The surface this binder covers is a largely hydrophobic stretch of β-strands, bordered by helices and loops, on an IclR family transcriptional regulator from Pseudomonadota. The binder, an 80-residue miniprotein, lays its first two helices across it. All structures and outcomes here are computational predictions, untested by experiment.

Target sequence: PVAEILKNEIYKSIFLCAPVGNKVVVVSKVEFSLGNSLNIHIGQTMPLHCSASGKAILSMHSVEFQRSYRDGEVKSNPNIKEDLVNIDEELERAKRLGYAVTHGENDNQVSCIAAAVLNLRNEPVAAISAAINGEYLSPESARHYAKNLVQAARQLSARIV

Starting binder: MSRRRKLRIFWRLIAIRFEFGEDINDEELENIKEFLRKFGIADEEQLERMEEYIREAKGKGEKEKLEILRRAIEEEERRE

Structure prediction before any mutation:
Amino acid sequence: PVAEILKNEIYKSIFLCAPVGNKVVVVSKVEFSLGNSLNIHIGQTMPLHCSASGKAILSMHSVEFQRSYRDGEVKSNPNIKEDLVNIDEELERAKRLGYAVTHGENDNQVSCIAAAVLNLRNEPVAAISAAINGEYLSPESARHYAKNLVQAARQLSARIV
Amino acid sequence: MSRRRKLRIFWRLIAIRFEFGEDINDEELENIKEFLRKFGIADEEQLERMEEYIREAKGKGEKEKLEILRRAIEEEERRE
């Protein structure tokens, strides 16, 4: 049961996202913190490079796919070029770790951790992310708190055929 | 990936709420329907059936919600 794995006192919220074109859409949301809901809604979309979920998904694509994504985004909106300066390093790290981390993604008082859900062909078809209170999450804390998230993503992958 | 495979993945993601024993309220249901329609993932008949299953699950315990989900997925697979 994925829910048992995701029950973690540190998680403020859990989001389940899916890639749609060059974005992710929030498909499902579970809130654990009373009275302090994040301003992220079911149906909301975000570019792949703007969220932990999107970065987790992008990190599991080929380097060629990643470059094509980056180049297409810069061509469409040159103003984001500086946002993408370190993206290659971020995606390589996320692939190596099995999860992506962001700080201040939609609320500069939270950090997010996300892990991709892969199908049988190792293609990223979804992501599970957790919001955690705090503007910054050290690499050690991120690794600690990501354990359940990565496990949950693997469990969900086993159900997708 | 085919539209049908995408819909099954979305169902699995929506169903995680049921594993937590939570209902999908009317506002959330409308948002789900809007994005499934917008991205061409479900047609109107599929959306109507999804809505019926979600309404059937409303107010039920976790076990009952998951059984309703299991039936919904099996029935959608058979309609292909």

Each variant is made from the template, the best design so far, and compared with it. Residues belong to the binder unless marked as the target's.

What does I9→V/R17→V/E19→W do to helix 1? I9 rests on target V125 and I160, and R17 hydrogen-bonds to the backbone of target K29. E19 hydrogen-bonds to the backbone of target V2 and A3 and forms a salt bridge with target R159. The variant is far inferior by the score, and it cannot be placed reliably on the target. Losing those polar links is a plausible cause, though no mutation is isolated.

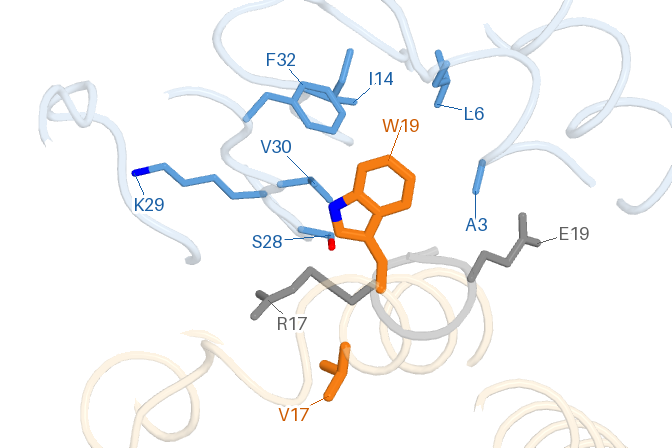
E19→W and R17→V, overlaid on the template's pose, with old side chains gray, new ones orange, and target residues including A3, K29 and F32 blue. Here and below, any dashes link polar atoms that lie close in one sampled model; the description keeps to bonds found in a majority of the models.

How does W11→Y/I16→V/F35→A fare? W11 has no lasting target contact, I16 meets target V2 and L16, and F35, on helix 2, covers target V25, V27 and G43. This variant is far superior by the score and becomes the template. Y11 stays out of contact, V16 keeps the same partners, and A35 only grazes target V25. L13 gains target C17, while R17 loses its backbone bond. Smaller side chains may let the helices settle better, but the contacts do not clearly explain the gain.

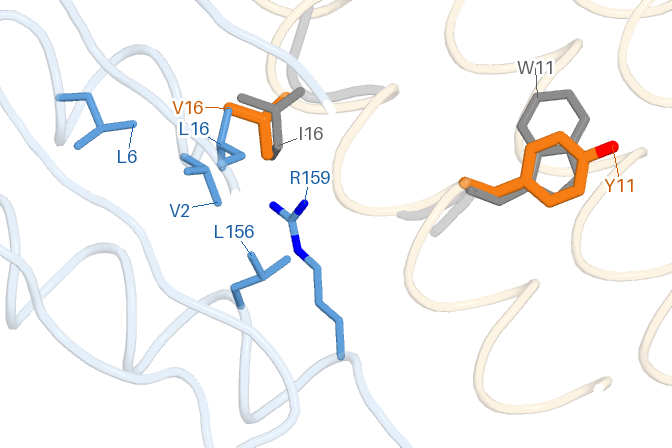
I16→V and W11→Y, shown with target V2, L6, L16 and L156.

What comes of the loop mutations M1→P/I41→V? M1 lies against target V125, and I41 brushes target V20. By the score, the result is inferior. V41 touches as lightly as before, while P1 finds no steady partner, so the missing methionine contact may be the cost.

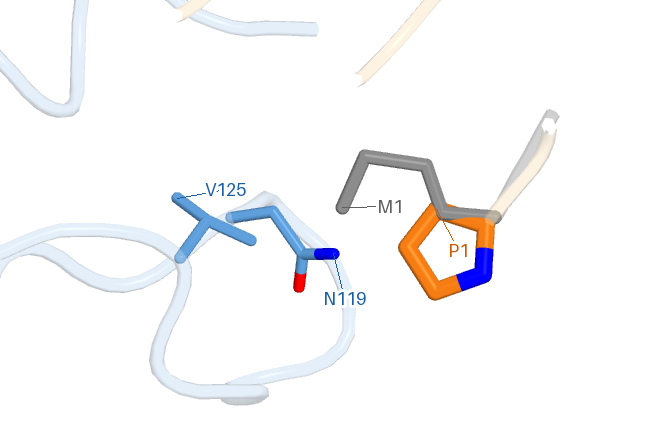
M1→P, shown with target N119 and V125.

What happens with R17→K/E19→L? R17 now leans on target V30, and E19 holds target V2, A3 and R159. The variant proves far inferior by the score. K17 meets target S28, L19 merely rests against target R159, and R12 loses its own contacts with that arginine. Leucine can neither accept hydrogen bonds nor pair with a charge, which probably contributes.

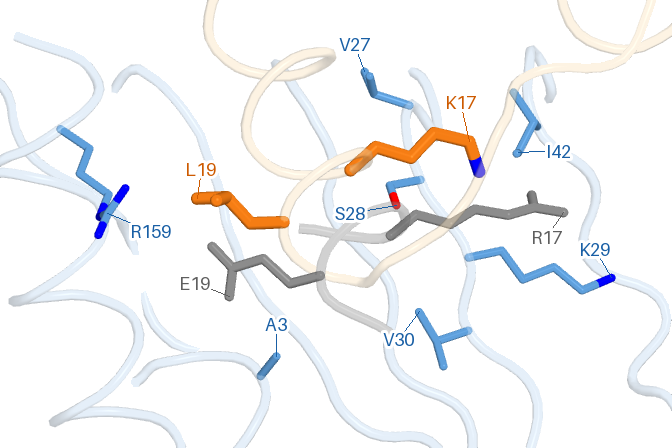
E19→L and R17→K, with target A3, S28, V30 and R159.

How does R17→M/E19→D/E22→L compare? R17 touches target V30, E19 links target V2 and A3 to target R159, and the loop residue E22 skims target K29, V30 and E31. The score marks it as far inferior. The binder takes a different pose, with M17 on target V27, D19 scarcely reaching target R159 and I160, and L22 without a steady partner. Aspartate keeps the charge but may be too short to span glutamate's partners.

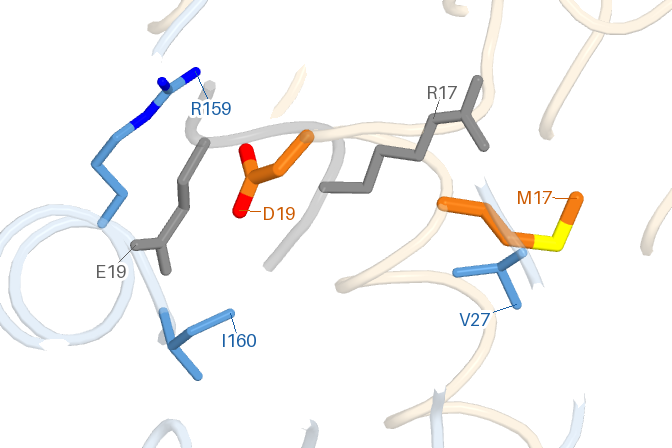
E19→D and R17→M, with the template overlaid on the variant's pose, beside target V27, R159 and I160.

What is the effect of R17→H/I32→L? R17 sits against target V30, and I32, on helix 2, against target I42. The variant is superior by the score, and both mutations pass into the template. H17 lies against target S28 and hydrogen-bonds to it, L32 makes only glancing contacts, and F10 and I41 both close onto target V20. A compact polar ring plausibly suits the small serine, although the two mutations cannot be separated.

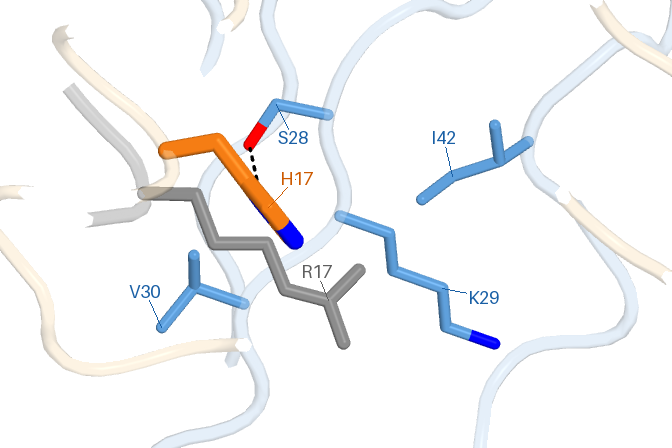
R17→H, with target S28, K29, V30 and I42.

Where does E19→D/L32→N lead? E19 bonds to target V2, A3 and R159, while L32 lightly touches target V25, V26, I42 and G43. It leads to a design far inferior by the score. D19 keeps the backbone hydrogen bonds but lacks the salt bridge, and N32 bonds to the backbone of target V27. H17 and N31 also gain hydrogen bonds, yet F10 and I41 leave target V20. The new polar contacts apparently do not repay the lost charge pair and hydrophobic cover.

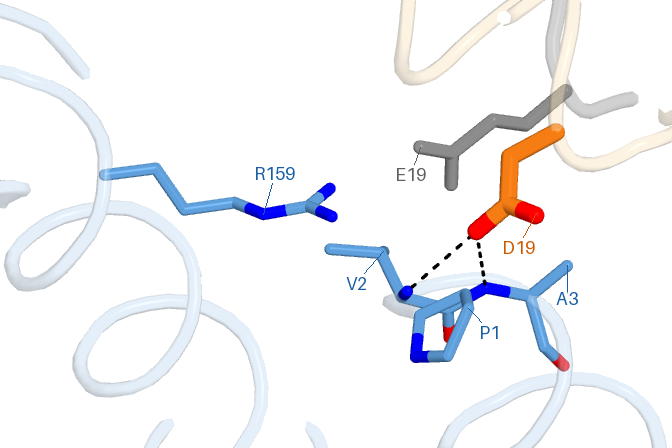
E19→D, with target P1, V2, A3 and R159.

What follows from E19→L/F20→I? Next to E19 and its bonds to target V2, A3 and R159, F20 nestles among target A3, L6, V30 and F32. By the score, this pair is far inferior. The binder shifts, putting L19 against target R159 and I160, and I20 against target L16 and L156. With both the polar links and the aromatic ring gone, this end of helix 1 probably has little to fix its position.

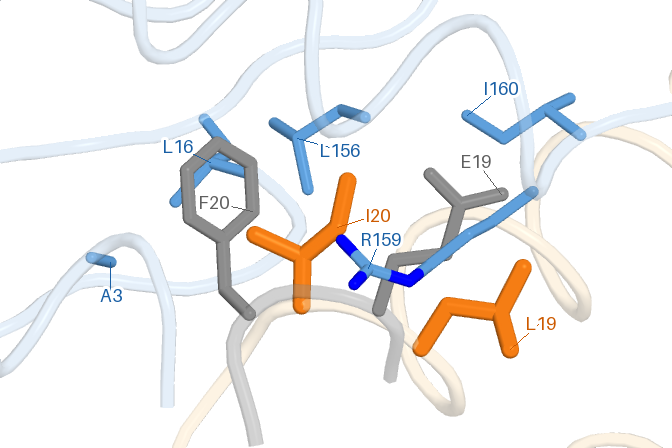
F20→I and E19→L, with the template overlaid on the variant's pose, beside target A3, L16, L156 and R159.

How does the binder respond to I14→L/E28→P/F39→A? Binder I14 grazes target V27, while on helix 2 E28 meets target I42 and F39 covers target V20. The outcome is far inferior by the score, with no dependable pose. Proline may disturb the helix and alanine removes hydrophobic surface, but there are no contacts to test either idea.

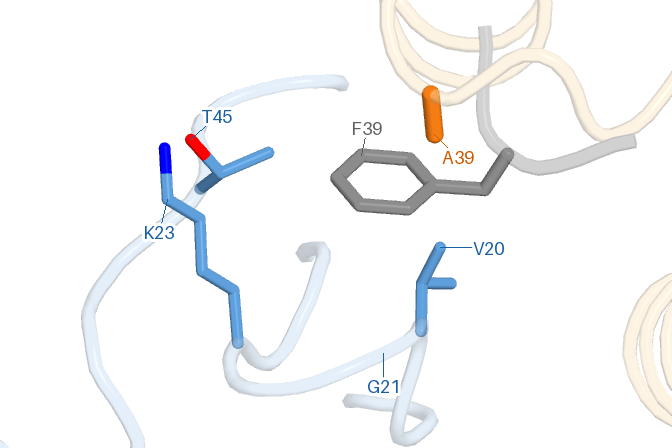
F39→A, with target V20, G21, K23 and T45.

What about H17→T/F39→M? H17 hydrogen-bonds to target S28, and F39 lies on target V20. This variant comes out far inferior by the score. In a shifted pose, M39 still meets target V20 and adds target T45, but T17 only brushes target V27, and M1 and I9 lose target V125. Since methionine preserves the local contact, the missing histidine is the likelier cause.

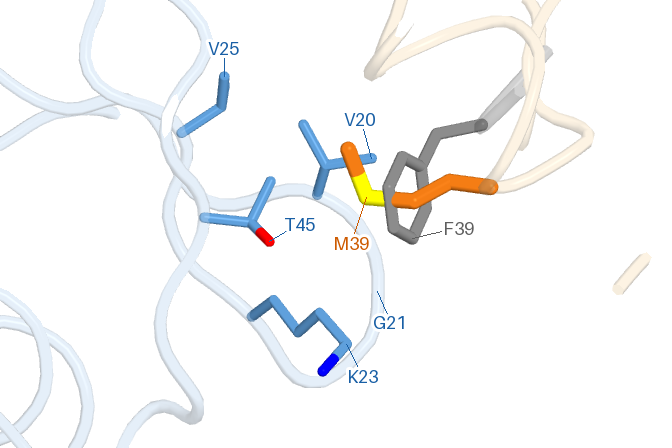
F39→M, with target V20, K23, V25 and T45.

What does F10→R/R12→K bring? F10 spreads over target A18, V20, V25 and V27, and R12 rests on target I160. The score rates the variant far inferior, and no trustworthy pose emerges. Lysine is a conservative replacement, so suspicion falls on placing arginine's charge over a nonpolar patch.

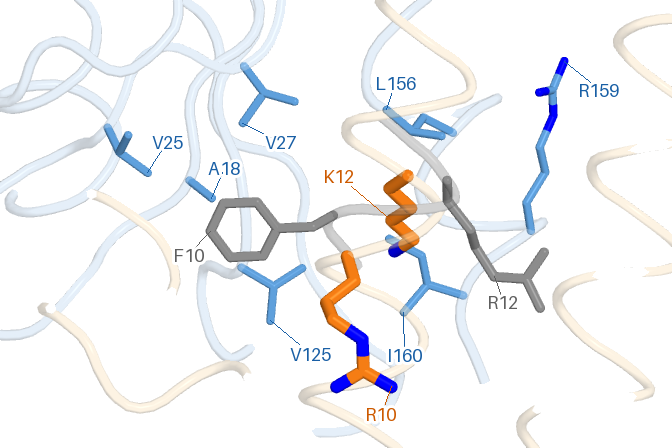
F10→R and R12→K, overlaid on the template's pose, with target A18, V25, V27 and I160.

How does I9→L/V16→L/E19→A turn out? I9 contacts target V125 and I160, V16 contacts target V2, L16 and L156, and E19 bonds to target V2, A3 and R159. It is far inferior by the score. The binder slides, bringing its L9 to target V20 and its L16 to target A126 and I160, while A19 simply touches target R159. Added bulk at position 16 and lost bonds at position 19 could each displace the helix.

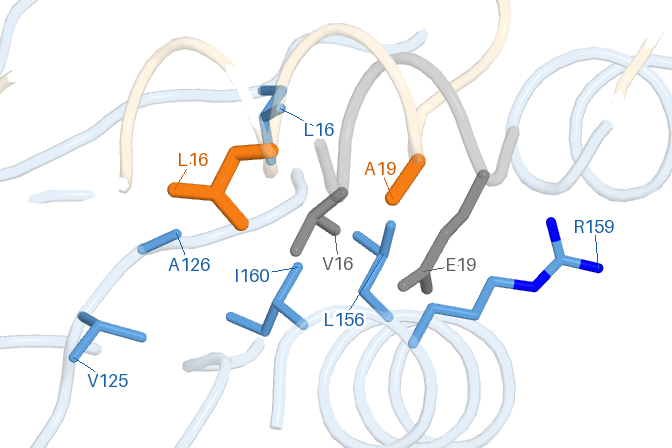
V16→L and E19→A, with the template overlaid on the variant's pose, beside target L16, A126, R159 and I160.

What results from L13→I/L32→V? L13 sits among target L16, V27 and A126, whereas L32 only skims target V25, V26, I42 and G43. The variant is far inferior by the score and has no reliable placement. Isoleucine branches closer to the backbone than leucine, as does valine, so poorer fit or less stable helices may be responsible.

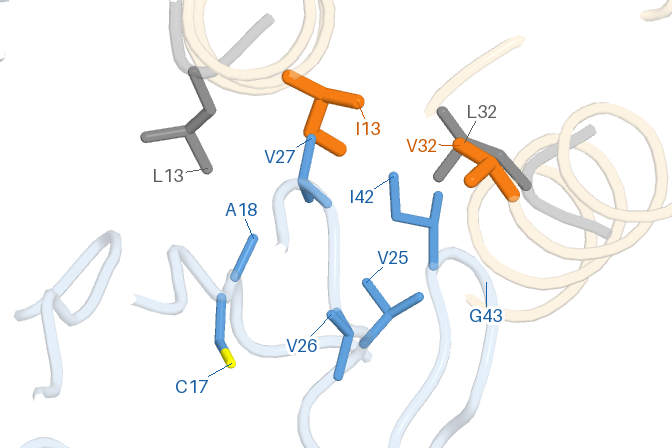
L13→I and L32→V, overlaid on the template's pose, with target A18, V25, V27 and I42.

And F10→R/F39→Y? F10 covers target A18, V20, V25 and V27, and F39 shares target V20. Far inferior by the score, this variant also yields no credible pose. It has F10→R in common with an earlier variant that behaves alike, which points toward the arginine without clearing the tyrosine.

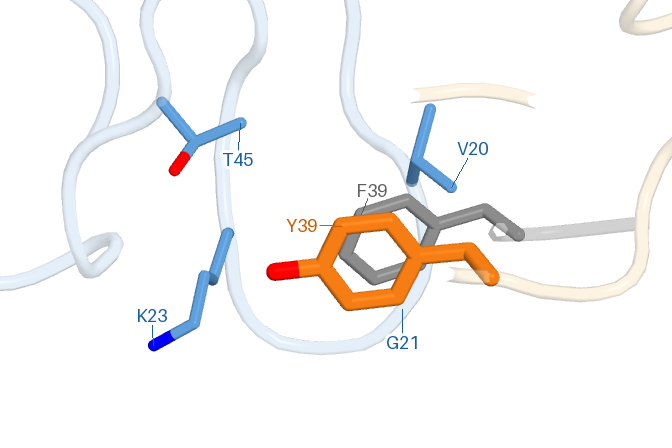
F39→Y, with target V20, G21, K23 and T45.

What difference does E22→Y/F39→W make? In this template E22 touches target V30, and F39 touches target V20. The pair is inferior by the score. Y22 keeps its partner, and W39 extends from target V20 to target K23 and T45. However, E19 loses its backbone bonds to target V2 and A3, and F20 loses target L6. The larger rings may gain local contact at the expense of how helix 1 is seated.

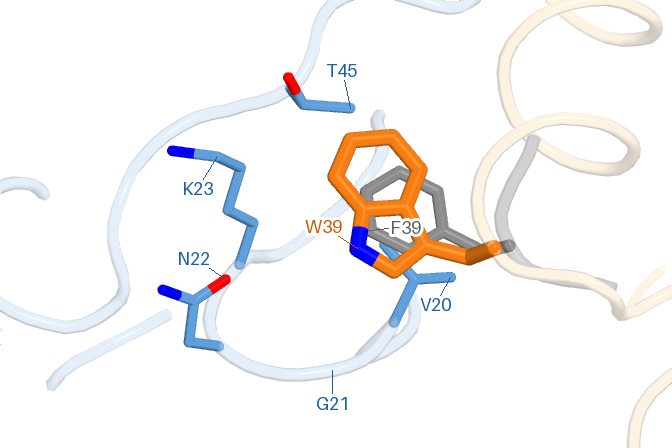
F39→W, with target V20, N22, K23 and T45.

How does F10→R/H17→M/E52→K perform? F10 lies over target A18, V20, V25 and V27, H17 bonds to target S28, and E52, on helix 3, has no regular target contact. The score finds it far inferior. The pose moves, neither R10 nor K52 holds a partner, and M17 only grazes target L16 and V27. Losing both the hydrophobic cover and the serine bond is the likely reason.

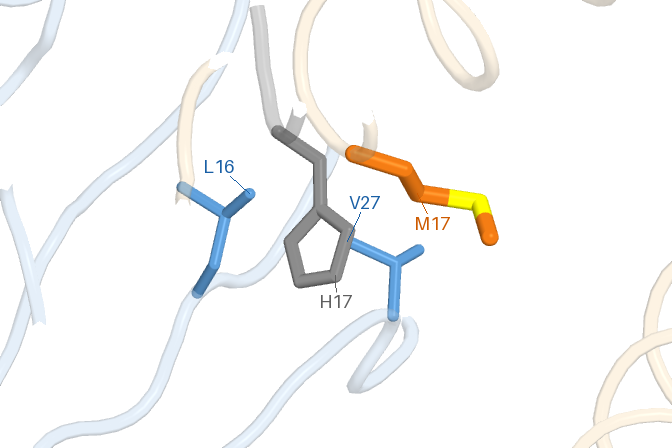
H17→M, with the template overlaid on the variant's pose, beside target L16 and V27.

The best design overall carries W11→Y/I16→V/R17→H/I32→L/F35→A. It is far superior to the start by the score, and its interface is predicted with confidence.

Final binder: MSRRRKLRIFYRLIAVHFEFGEDINDEELENLKEALRKFGIADEEQLERMEEYIREAKGKGEKEKLEILRRAIEEEERRE

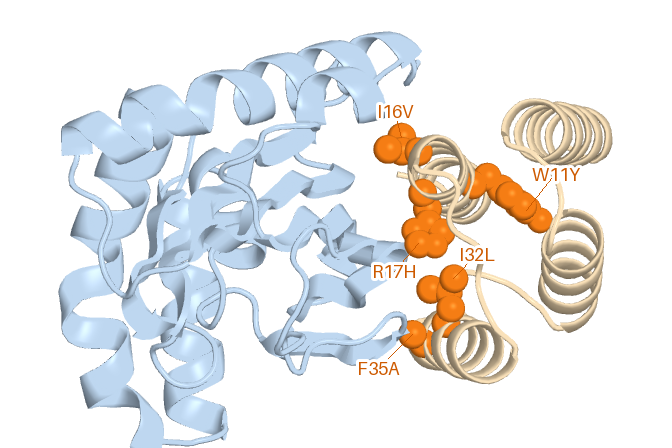
The whole final complex, with the target pale blue, the binder pale orange, and side chains that differ from the start as orange spheres.

For this target, the predictions favor a hydrophobic face on helix 1 with closely matched shapes. I9 lies on target V125 and I160, F10 on the patch around target A18 and V25, L13 among target L16, V27 and A126, a small V16 beside target V2 and L156, and F20 among target A3, L6, V30 and F32. They also favor two polar side chains: histidine at position 17 for target S28, and glutamate at position 19, long enough to join the backbone of target V2 and A3 to target R159. Helix 2 can touch more lightly, with alanine at position 35 and phenylalanine at position 39 over target V20.

The predictions disfavor variants with arginine at position 10, isoleucine at position 13 or 20, or any tested replacement of H17, E19 or F39. Those mutations always come with others, so their individual costs are inferred. Extra contacts at the rim appear not to be worth disturbing the seating of helix 1.